# Reading the interface of a minibinder against a YpoC family protein

The starting design was an 80-residue helical minibinder, modelled with its first two helices lying across a mostly helical face of a YpoC family protein from Sporosarcina. All structures and binding effects here were computed rather than measured, so they could be mistaken.

Target, possibly one domain of the protein: MMSFHPSRENLESFQNDWIVLKGKLAIAFSEENQKKSDLMREAIGLYHSFISTFTRDVATSDDEGMDIRPLNAKERLRFIEEKMSGRFAFIQLDALFSEAMKKAASQLARIHR

Starting binder: SEELQIIIEPFQRALLLVMQEAEENGQESEEVEQAAENFARMQQALEDAMEEGDDEEELIELVEDLTEALIKLIRLARSQ

This is the structural model for those sequences.
Amino acid sequence: MMSFHPSRENLESFQNDWIVLKGKLAIAFSEENQKKSDLMREAIGLYHSFISTFTRDVATSDDEGMDIRPLNAKERLRFIEEKMSGRFAFIQLDALFSEAMKKAASQLARIHR
Amino acid sequence: SEELQIIIEPFQRALLLVMQEAEENGQESEEVEQAAENFARMQQALEDAMEEGDDEEELIELVEDLTEALIKLIRLARSQ
């Protein structure tokens, strides 16, 4: 299958992955652990995978597609990438995930009512 | 939505500038972090209210809350 229509199972998988990674990040920033940047890079990768999975043109005839990207996401992500070791980058990335996951849940609920 | 973007985008742009200034000034205190998290909560509340079509009075109150959150961040970012 060349493409996959996202499902609640996919969303739950990303939510769980983020919960685990966010916990590691919180500890790393609290302890000023040198792994902060590596964990942030991993989290940014997870964010891109999540957006790519849930922001696609319609694979079916009855769907116009999904777009879960947060407002101003491009500029916010640039800030995150430039300040990867900073606590504000972590706070912003958490906000992007929360906003995108809310959009994904809402759009899936419309489809699967 | 175009309306949501017009209202919220200026706040988000200001937030990024304040956060950049705070980092450059070494203002990464827990108080600044809590203010940034509070701003994120107020922004989400406003977005939710706009998407659900809440009445104008509720939206105005949320914009005022977001403005106060931003002003607090600005003051904290520049306190030293």
């Amino acid at each position: 299958m060349m493409s996959f229509h996202p499902s609640r199972e996919n969303l739950e998988s990303f939510q769980n992955d983020w919960i685990v990674l966010k916990g590691k990040l919180a500890i790393a920033f609290s302890e000023e652990n040198q792994k902060k940047s590596d964990l942030m890079r991993e989290a940014i990768g997870l964010y891109h995978s999540f957006i790519s999975t849930f922001t696609r043109d319609v694979a079916t005839s009855d769907d116009e597609g999904m777009d879960i990207r947060p407002l101003n996401a491009k500029e916010r992500l640039r800030f995150i990438e430039e300040k990867m070791s900073g606590r504000f980058a972590f706070i912003q990335l958490d906000a992007l995930f929360s906003e995108a996951m809310k959009k994904a849940a809402s759009q899936l609920a419309r489809i699967h009512r | 939505s175009e309306e949501l973007q017009i209202i919220i985008e200026p706040f988000q742009r200001a937030l990024l500038l304040v956060m950049q200034e705070a980092e450059e000034n070494g203002q990464e205190s827990e108080e600044v972090e809590q203010a940034a998290e509070n701003f994120a909560r107020m922004q989400q509340a406003l977005e939710d209210a706009m998407e659900e079509g809440d009445d104008e009075e509720e939206l105005i109150e949320l914009v005022e809350d977001l403005t106060e959150a931003l002003i607090k961040l600005i003051r904290l970012a520049r306190s030293q």

On the binder's helix 1, Leu4 and Ile8 rested on the target's Leu71, Gln12 and Leu16 lay against its Arg76, and Met19 touched its Phe79 and Phe88. On helix 2, Glu33, Asp48 and Glu51 formed salt bridges with the target's Arg87, Lys102 and Lys103, respectively. Each variant was built on the best design so far, the working design, and compared with it.

## 1. Q12M

The binder's Gln12, on helix 1, lay against the target's Arg76. Set against the working design, the Q12M variant was predicted to bind less well, and it was dropped.

The variant had no reliable pose, so there were no new contacts to read. Methionine has similar reach but lacks the amide, which may matter beside an arginine.

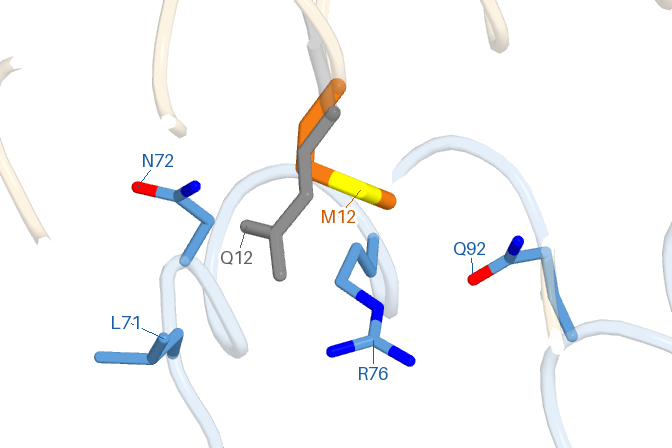
Q12M with the target's Leu71, Asn72, Arg76 and Gln92 in blue, the old side chain in gray and the new one in orange. These views use one predicted model apiece and draw its polar contacts as dashes; some don't hold up in repeat predictions, and the text doesn't count them.

## 2. Q20R

Gln20, further along the binder's helix 1, only grazed the target's Phe79 and Lys83. I'd call Q20R a predicted winner for binding, and it entered the working design.

Arg20 lay on Phe79 and formed a salt bridge with the target's Glu82, though the binder's Glu23 lost touch with Phe88. Arginine probably suited this spot because its long stem can cover a ring while its charged tip reaches an acid.

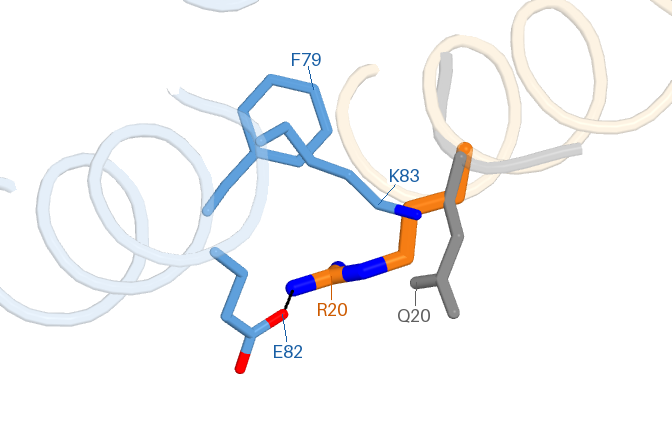
Q20R beside the target's Phe79, Glu82 and Lys83.

## 3. A40L

Ala40, on the binder's helix 2, had no lasting contact with the target. With A40L, modelled engagement intensified greatly, and the edit was carried forward.

Leu40 reached the target's Ala95. An alanine on the target leaves room above it, and leucine likely filled that space, burying nonpolar surface that the binder's original methyl group could not reach.

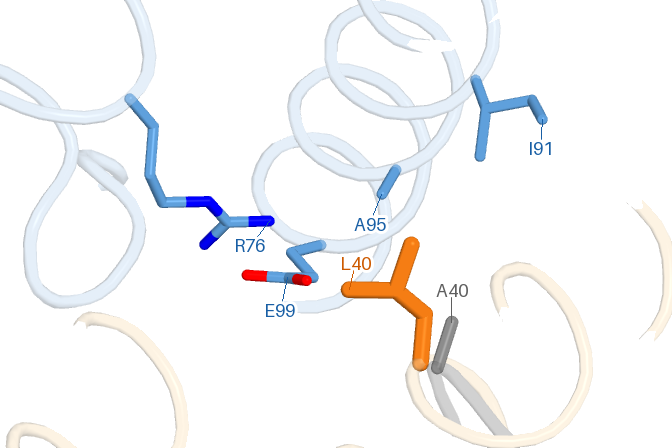
A40L near the target's Arg76, Ile91, Ala95 and Glu99.

## 4. E23V

In the working design, Glu23 on helix 1 leaned on the target's Lys83. With E23V, the binder was expected to bind about as tightly, so glutamate stayed.

Val23 touched both Lys83 and Phe88, and the binder's Gln44 gained hydrogen bonds to the target's Ser98 and Lys102. The extra contacts brought no net benefit, but the result suggested that position 23 did not require an acid.

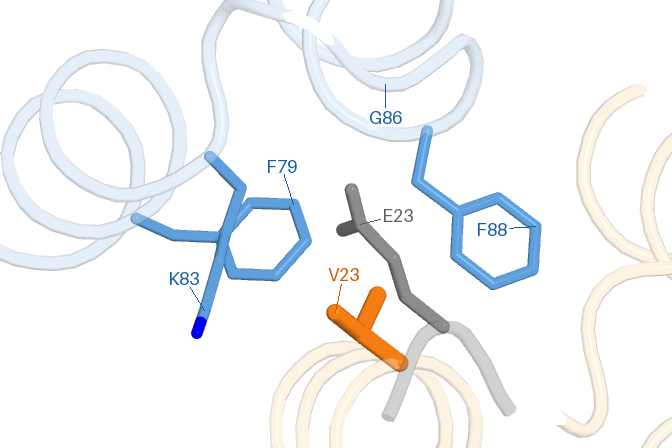
E23V among the target's Phe79, Lys83, Gly86 and Phe88.

## 5. L16R

The binder's Leu16, midway along helix 1, nestled among the target's Glu75, Arg76, Phe79 and Gln92. The L16R variant's computed binding was far inferior to the working design's, and it was discarded.

The binder adopted a different pose, in which Arg16 had no stable partner. Forcing a positive charge into a packed site next to Arg76 probably made the original arrangement too costly.

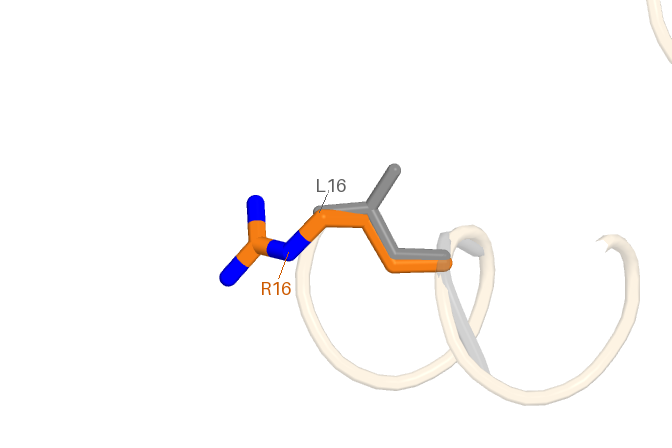
L16R, with the old binder laid onto the new pose and no target residue near enough to draw.

## 6. M19L and Q43D

Met19 on the binder's helix 1 touched the target's Phe79, Phe88 and Gln92, while Gln43 on helix 2 just brushed its Glu99. I'd call M19L with Q43D neutral for predicted binding, and neither was kept.

Leu19 held both rings but not Gln92, Asp43 made no regular contact, and the binder's Glu23 returned to Phe88. Leucine seemed an adequate substitute, although the paired edits could have masked each other.

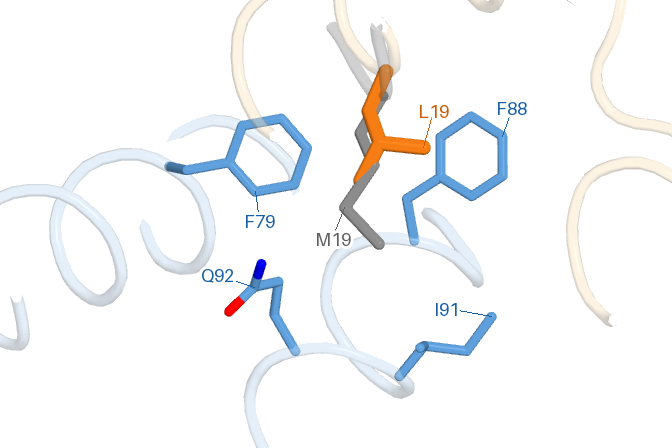
M19L beside the target's Phe79, Phe88, Ile91 and Gln92.

## 7. E28L

Glu28, in the loop between the binder's first two helices, rested on the target's Phe88. The E28L variant's engagement was predicted to remain steady, and the working design stood.

Leu28 did not settle on the target. The binder's Leu15 and Leu40 picked up Phe88 while Ala22 and Val32 let go, so packing around the ring appeared to be redistributed without improving.

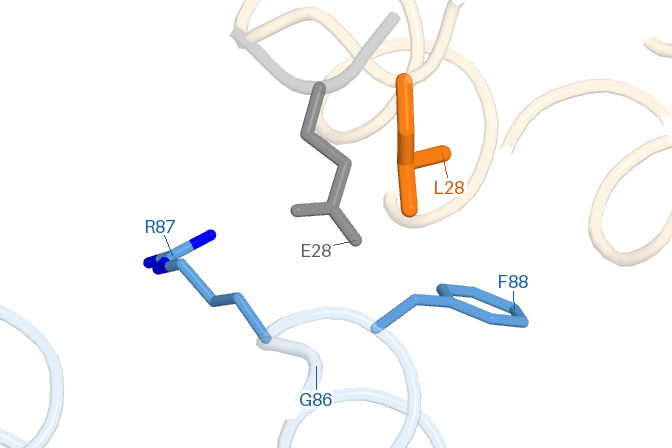
E28L near the target's Gly86, Arg87 and Phe88.

## 8. M19H

This variant replaced the binder's Met19, which lay against the target's Phe79, Phe88 and Gln92, with histidine. With M19H, the binder was expected to bind less tightly, so methionine remained.

His19 touched the same three residues, and the binder's Glu23 took over from Glu28 on Phe88. The contacts alone did not explain the loss. A polar, rigid imidazole may be harder to bury between two phenyl rings than an aliphatic chain.

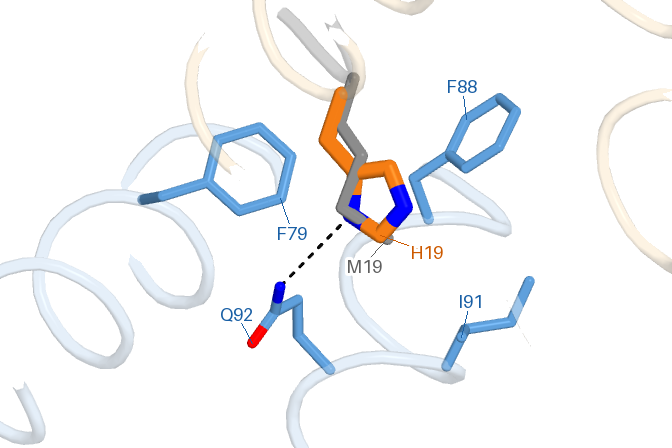
M19H with the target's Phe79, Phe88, Ile91 and Gln92.

## 9. L40F

The binder's Leu40 sat on the target's Ala95. In the model, the L40F variant's binding was essentially indistinguishable from the working design's, and leucine was retained.

Phe40 reached the target's Ile91 as well as Ala95, but the binder's Glu37 came off Ile91 and Met19 came off Gln92. The site apparently accepted a larger hydrophobe, with the new packing offset by losses nearby.

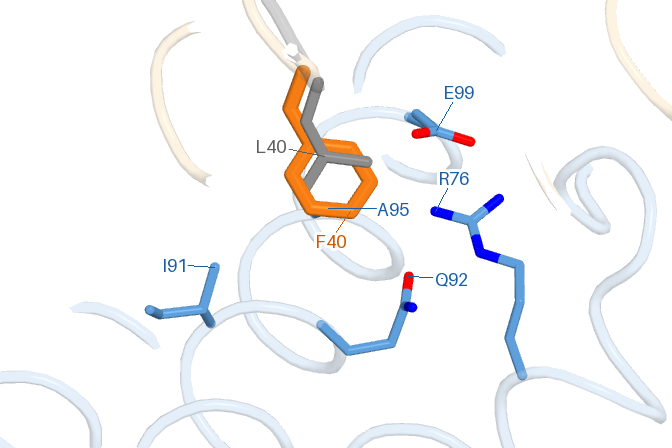
L40F near the target's Ile91, Gln92, Ala95 and Glu99.

## 10. Q12R and E23Q

The binder's Gln12 lay along the target's Arg76 and, in the working design, hydrogen-bonded to it, while Glu23 touched the target's Lys83. I'd call Q12R with E23Q a heavy loser for predicted binding, and the pair was rejected.

Arg12 touched the target's Leu71 and Asn72 and formed a salt bridge with Glu99, but it gave up the hydrogen bond and brought its charge close to Arg76. Gln23 bonded to the backbone of the target's Lys83 and Phe88. Arginine facing arginine looked the likelier problem, though this variant alone could not separate the edits.

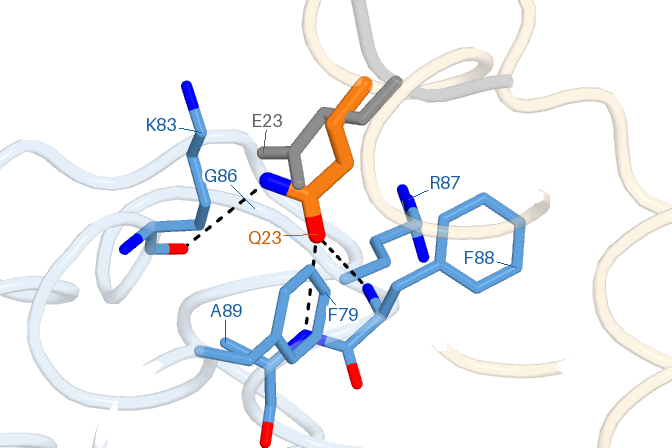
E23Q beside the target's Phe79, Lys83, Gly86, Arg87 and Phe88.

## 11. Q12S and L40A

These edits shortened the binder's Gln12, which bonded to the target's Arg76, and Leu40, which covered its Ala95. With Q12S and L40A together, modelled engagement faded sharply, and both were discarded.

Ser12 hydrogen-bonded to the target's Asn72 instead of Arg76, and Ala40 no longer reached the target. Undoing the earlier gain at position 40 could account for much of the drop, so serine's share was unclear.

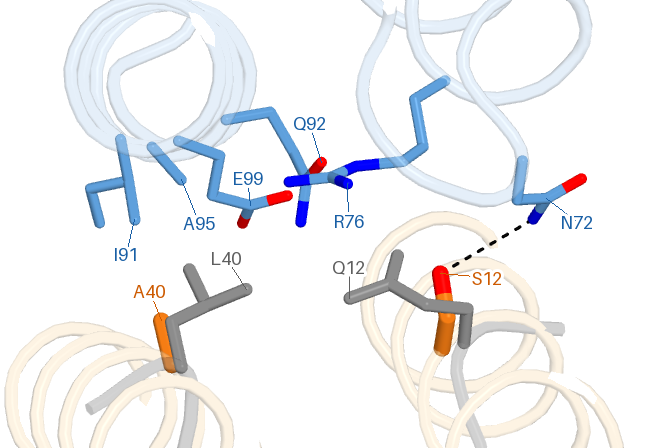
Q12S and L40A with the target's Asn72, Arg76, Ile91, Ala95 and Glu99.

## 12. E23R

This edit reversed the charge of the binder's Glu23, which rested on the target's Lys83. With E23R, the binder was expected to bind far less tightly, and the edit went no further.

No dependable pose emerged. Since valine had been tolerated, losing the acid was an unlikely cause. More plausibly, a long cation was unwelcome near the target's Lys83 and Arg87.

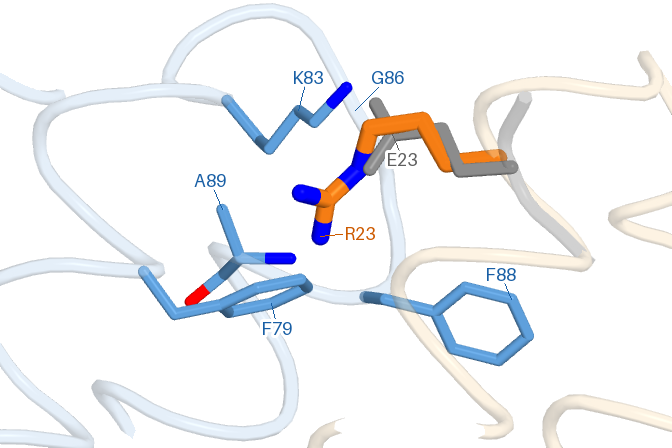
E23R, laid onto the earlier design's pose, near the target's Phe79, Lys83, Gly86 and Phe88.

## 13. M19I

Here isoleucine replaced the binder's Met19, the neighbour of the target's Phe79, Phe88 and Gln92. Compared with the working design, the M19I variant came out level in predicted binding and was not adopted.

Ile19 kept both rings and lost Gln92, while the binder's Gln44 gained hydrogen bonds to the target's Glu99 and Lys102. Together with the leucine and histidine results, this suggested that nonpolar character mattered more here than exact shape.

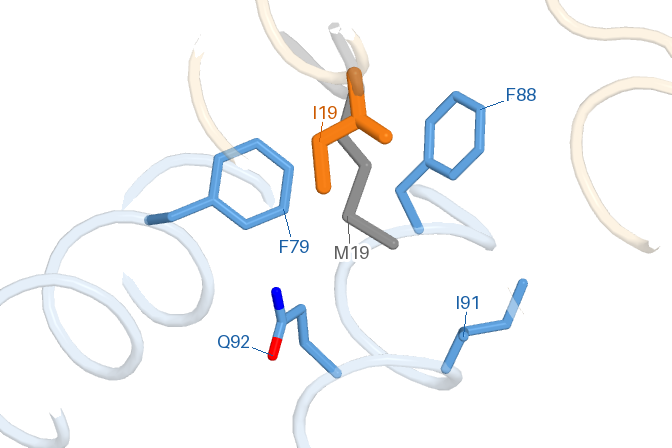
M19I beside the target's Phe79, Phe88, Ile91 and Gln92.

## 14. E47W

Glu47, on the binder's helix 2, sat close to the like charge of the target's Glu99. I'd call E47W a predicted loser for binding, so glutamate was kept.

Trp47 removed that pairing and lay against the target's Leu71 and Lys103. Both changes look helpful on paper, and the contacts did not explain why the variant fared worse.

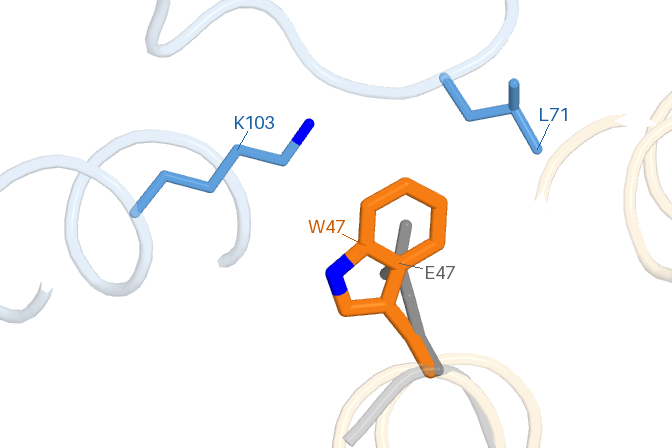
E47W next to the target's Leu71 and Lys103.

## 15. L16F

The binder's Leu16 fitted against the target's Glu75, Arg76, Phe79 and Gln92. The L16F variant's engagement weakened in the model, and leucine stayed.

Phe16 held the first three but not Gln92. The binder's Gln12 lost its hydrogen bond to Arg76 and Met19 lost Gln92, although Leu40 gained Gln92 and Glu33 gained Phe88. The ring probably disturbed a snug site, making hydrophobicity alone insufficient.

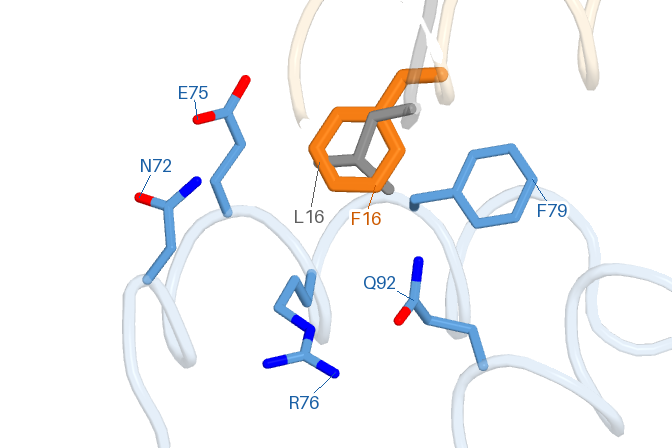
L16F among the target's Glu75, Arg76, Phe79 and Gln92.

## 16. E23Q

The binder's Glu23, against the target's Lys83, now became glutamine with no accompanying edit. With E23Q, binding was expected to be about as tight as before, and the working design was unchanged.

Gln23 touched Lys83 and Gly86 and hydrogen-bonded to the Lys83 backbone. Because this edit was harmless alone, Q12R was the probable cause of the large loss in variant 10.

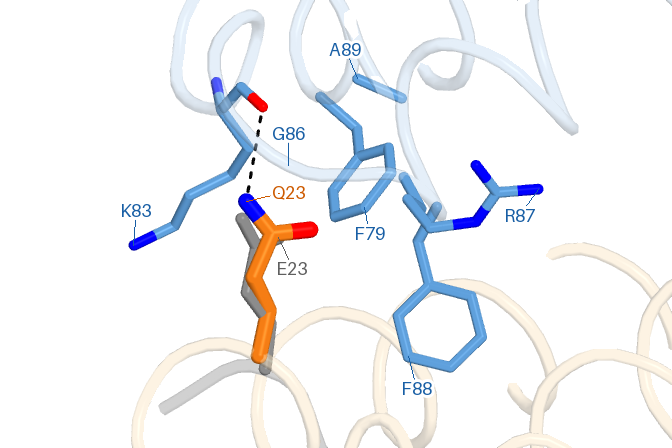
E23Q near the target's Phe79, Lys83, Gly86, Arg87 and Phe88.

## 17. E24D and E33Q

Glu24 on the binder's helix 1 had no consistent target contact, while Glu33 on helix 2 touched the target's Ile91 and formed a salt bridge with its Arg87. The variant carrying E24D and E33Q was predicted to be superior in binding, and both edits joined the working design.

Asp24 formed a salt bridge with the target's Lys83. Gln33 gave up the old bridge, but stayed on Arg87 and Ile91 and added Phe88. The binder's Glu23 gained Gly86 and hydrogen bonds to the backbone of Arg87 and Phe88, while Met19 lost Gln92 and Glu28 lost Phe88. A closer fit around this stretch of the target may explain the gain, but neither edit could be credited alone.

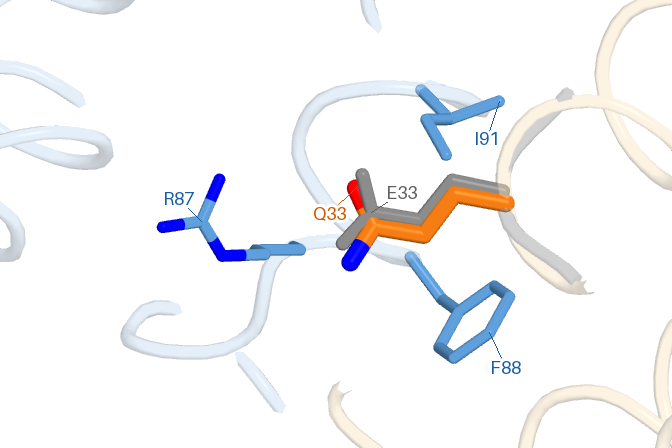
E33Q with the target's Arg87, Phe88 and Ile91.

## 18. E47D

The binder's Glu47 still lay near the target's Glu99, acid beside acid. On predicted binding, I'd call E47D a loser, and it was left out.

Asp47 formed a salt bridge with the target's Lys103, but the binder's Leu4 came off Leu71. Losing that distant nonpolar contact may have outweighed an exposed ion pair, though it would not explain the tryptophan result.

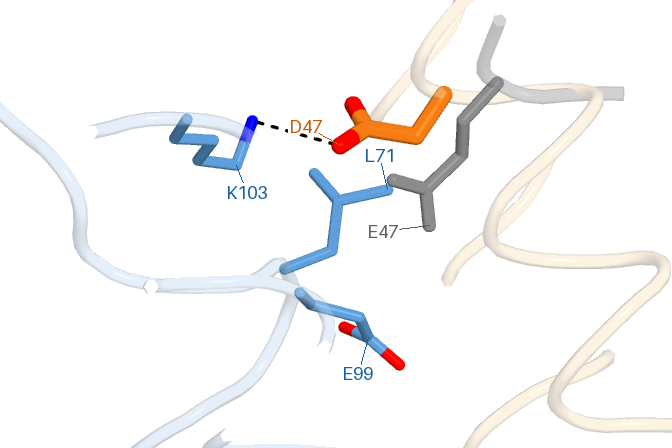
E47D near the target's Leu71, Glu99 and Lys103.

## 19. Q33M

The binder's Gln33 lay across the target's Arg87, Phe88 and Ile91. With Q33M, engagement was predicted to hold steady, so glutamine stayed.

Met33 kept all three contacts. The binder's Glu23 lost Gly86 and its backbone hydrogen bonds, while Glu28 regained Phe88, Glu30 paired with Arg87 and Gln44 bonded to Ser98. These exchanges seemingly balanced, and either neutral side chain served at position 33.

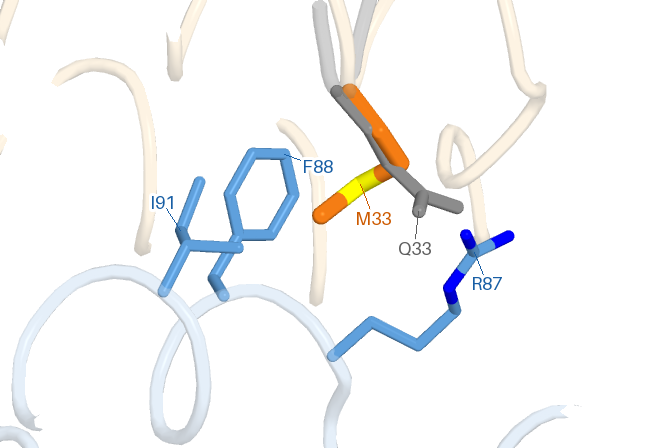
Q33M against the target's Arg87, Phe88 and Ile91.

## What this target wants from a binder

The best design was variant 17, carrying Q20R, E24D, E33Q and A40L. It had a confidently modelled interface and was predicted to bind far better than the start.

Final binder: SEELQIIIEPFQRALLLVMREAEDNGQESEEVQQAAENFLRMQQALEDAMEEGDDEEELIELVEDLTEALIKLIRLARSQ

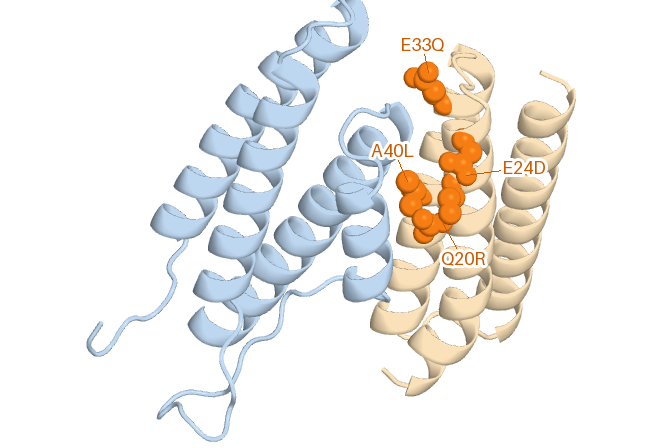
The final complex, with the target pale blue, the binder pale orange and the side chains that differ from the start as orange spheres.

The predictions favored a well-fitted nonpolar centre. On the binder, that meant leucine at 16 against the target's Arg76 and Phe79, methionine or a similar aliphatic residue at 19 between Phe79 and Phe88, and leucine or phenylalanine at 40 over Ala95. Filling position 40 gave the largest predicted gain.

Around that centre, they favored binder Gln12 bonding to the target's Arg76, and Arg20 lying over Phe79 to reach Glu82. Asp24 facing Lys83 and Gln33 beside Phe88 were favored as a pair, with methionine an equal alternative at 33. Position 23 accepted glutamate, glutamine or valine.

The predictions argued against arginine at binder positions 16 and 23, and probably 12, all near positive target residues. They also disfavored methionine at 12, phenylalanine at 16 and histidine at 19. Glu47 outperformed both replacements despite its acidic neighbour, a reminder that removing an apparent flaw or adding a contact did not reliably improve predicted binding.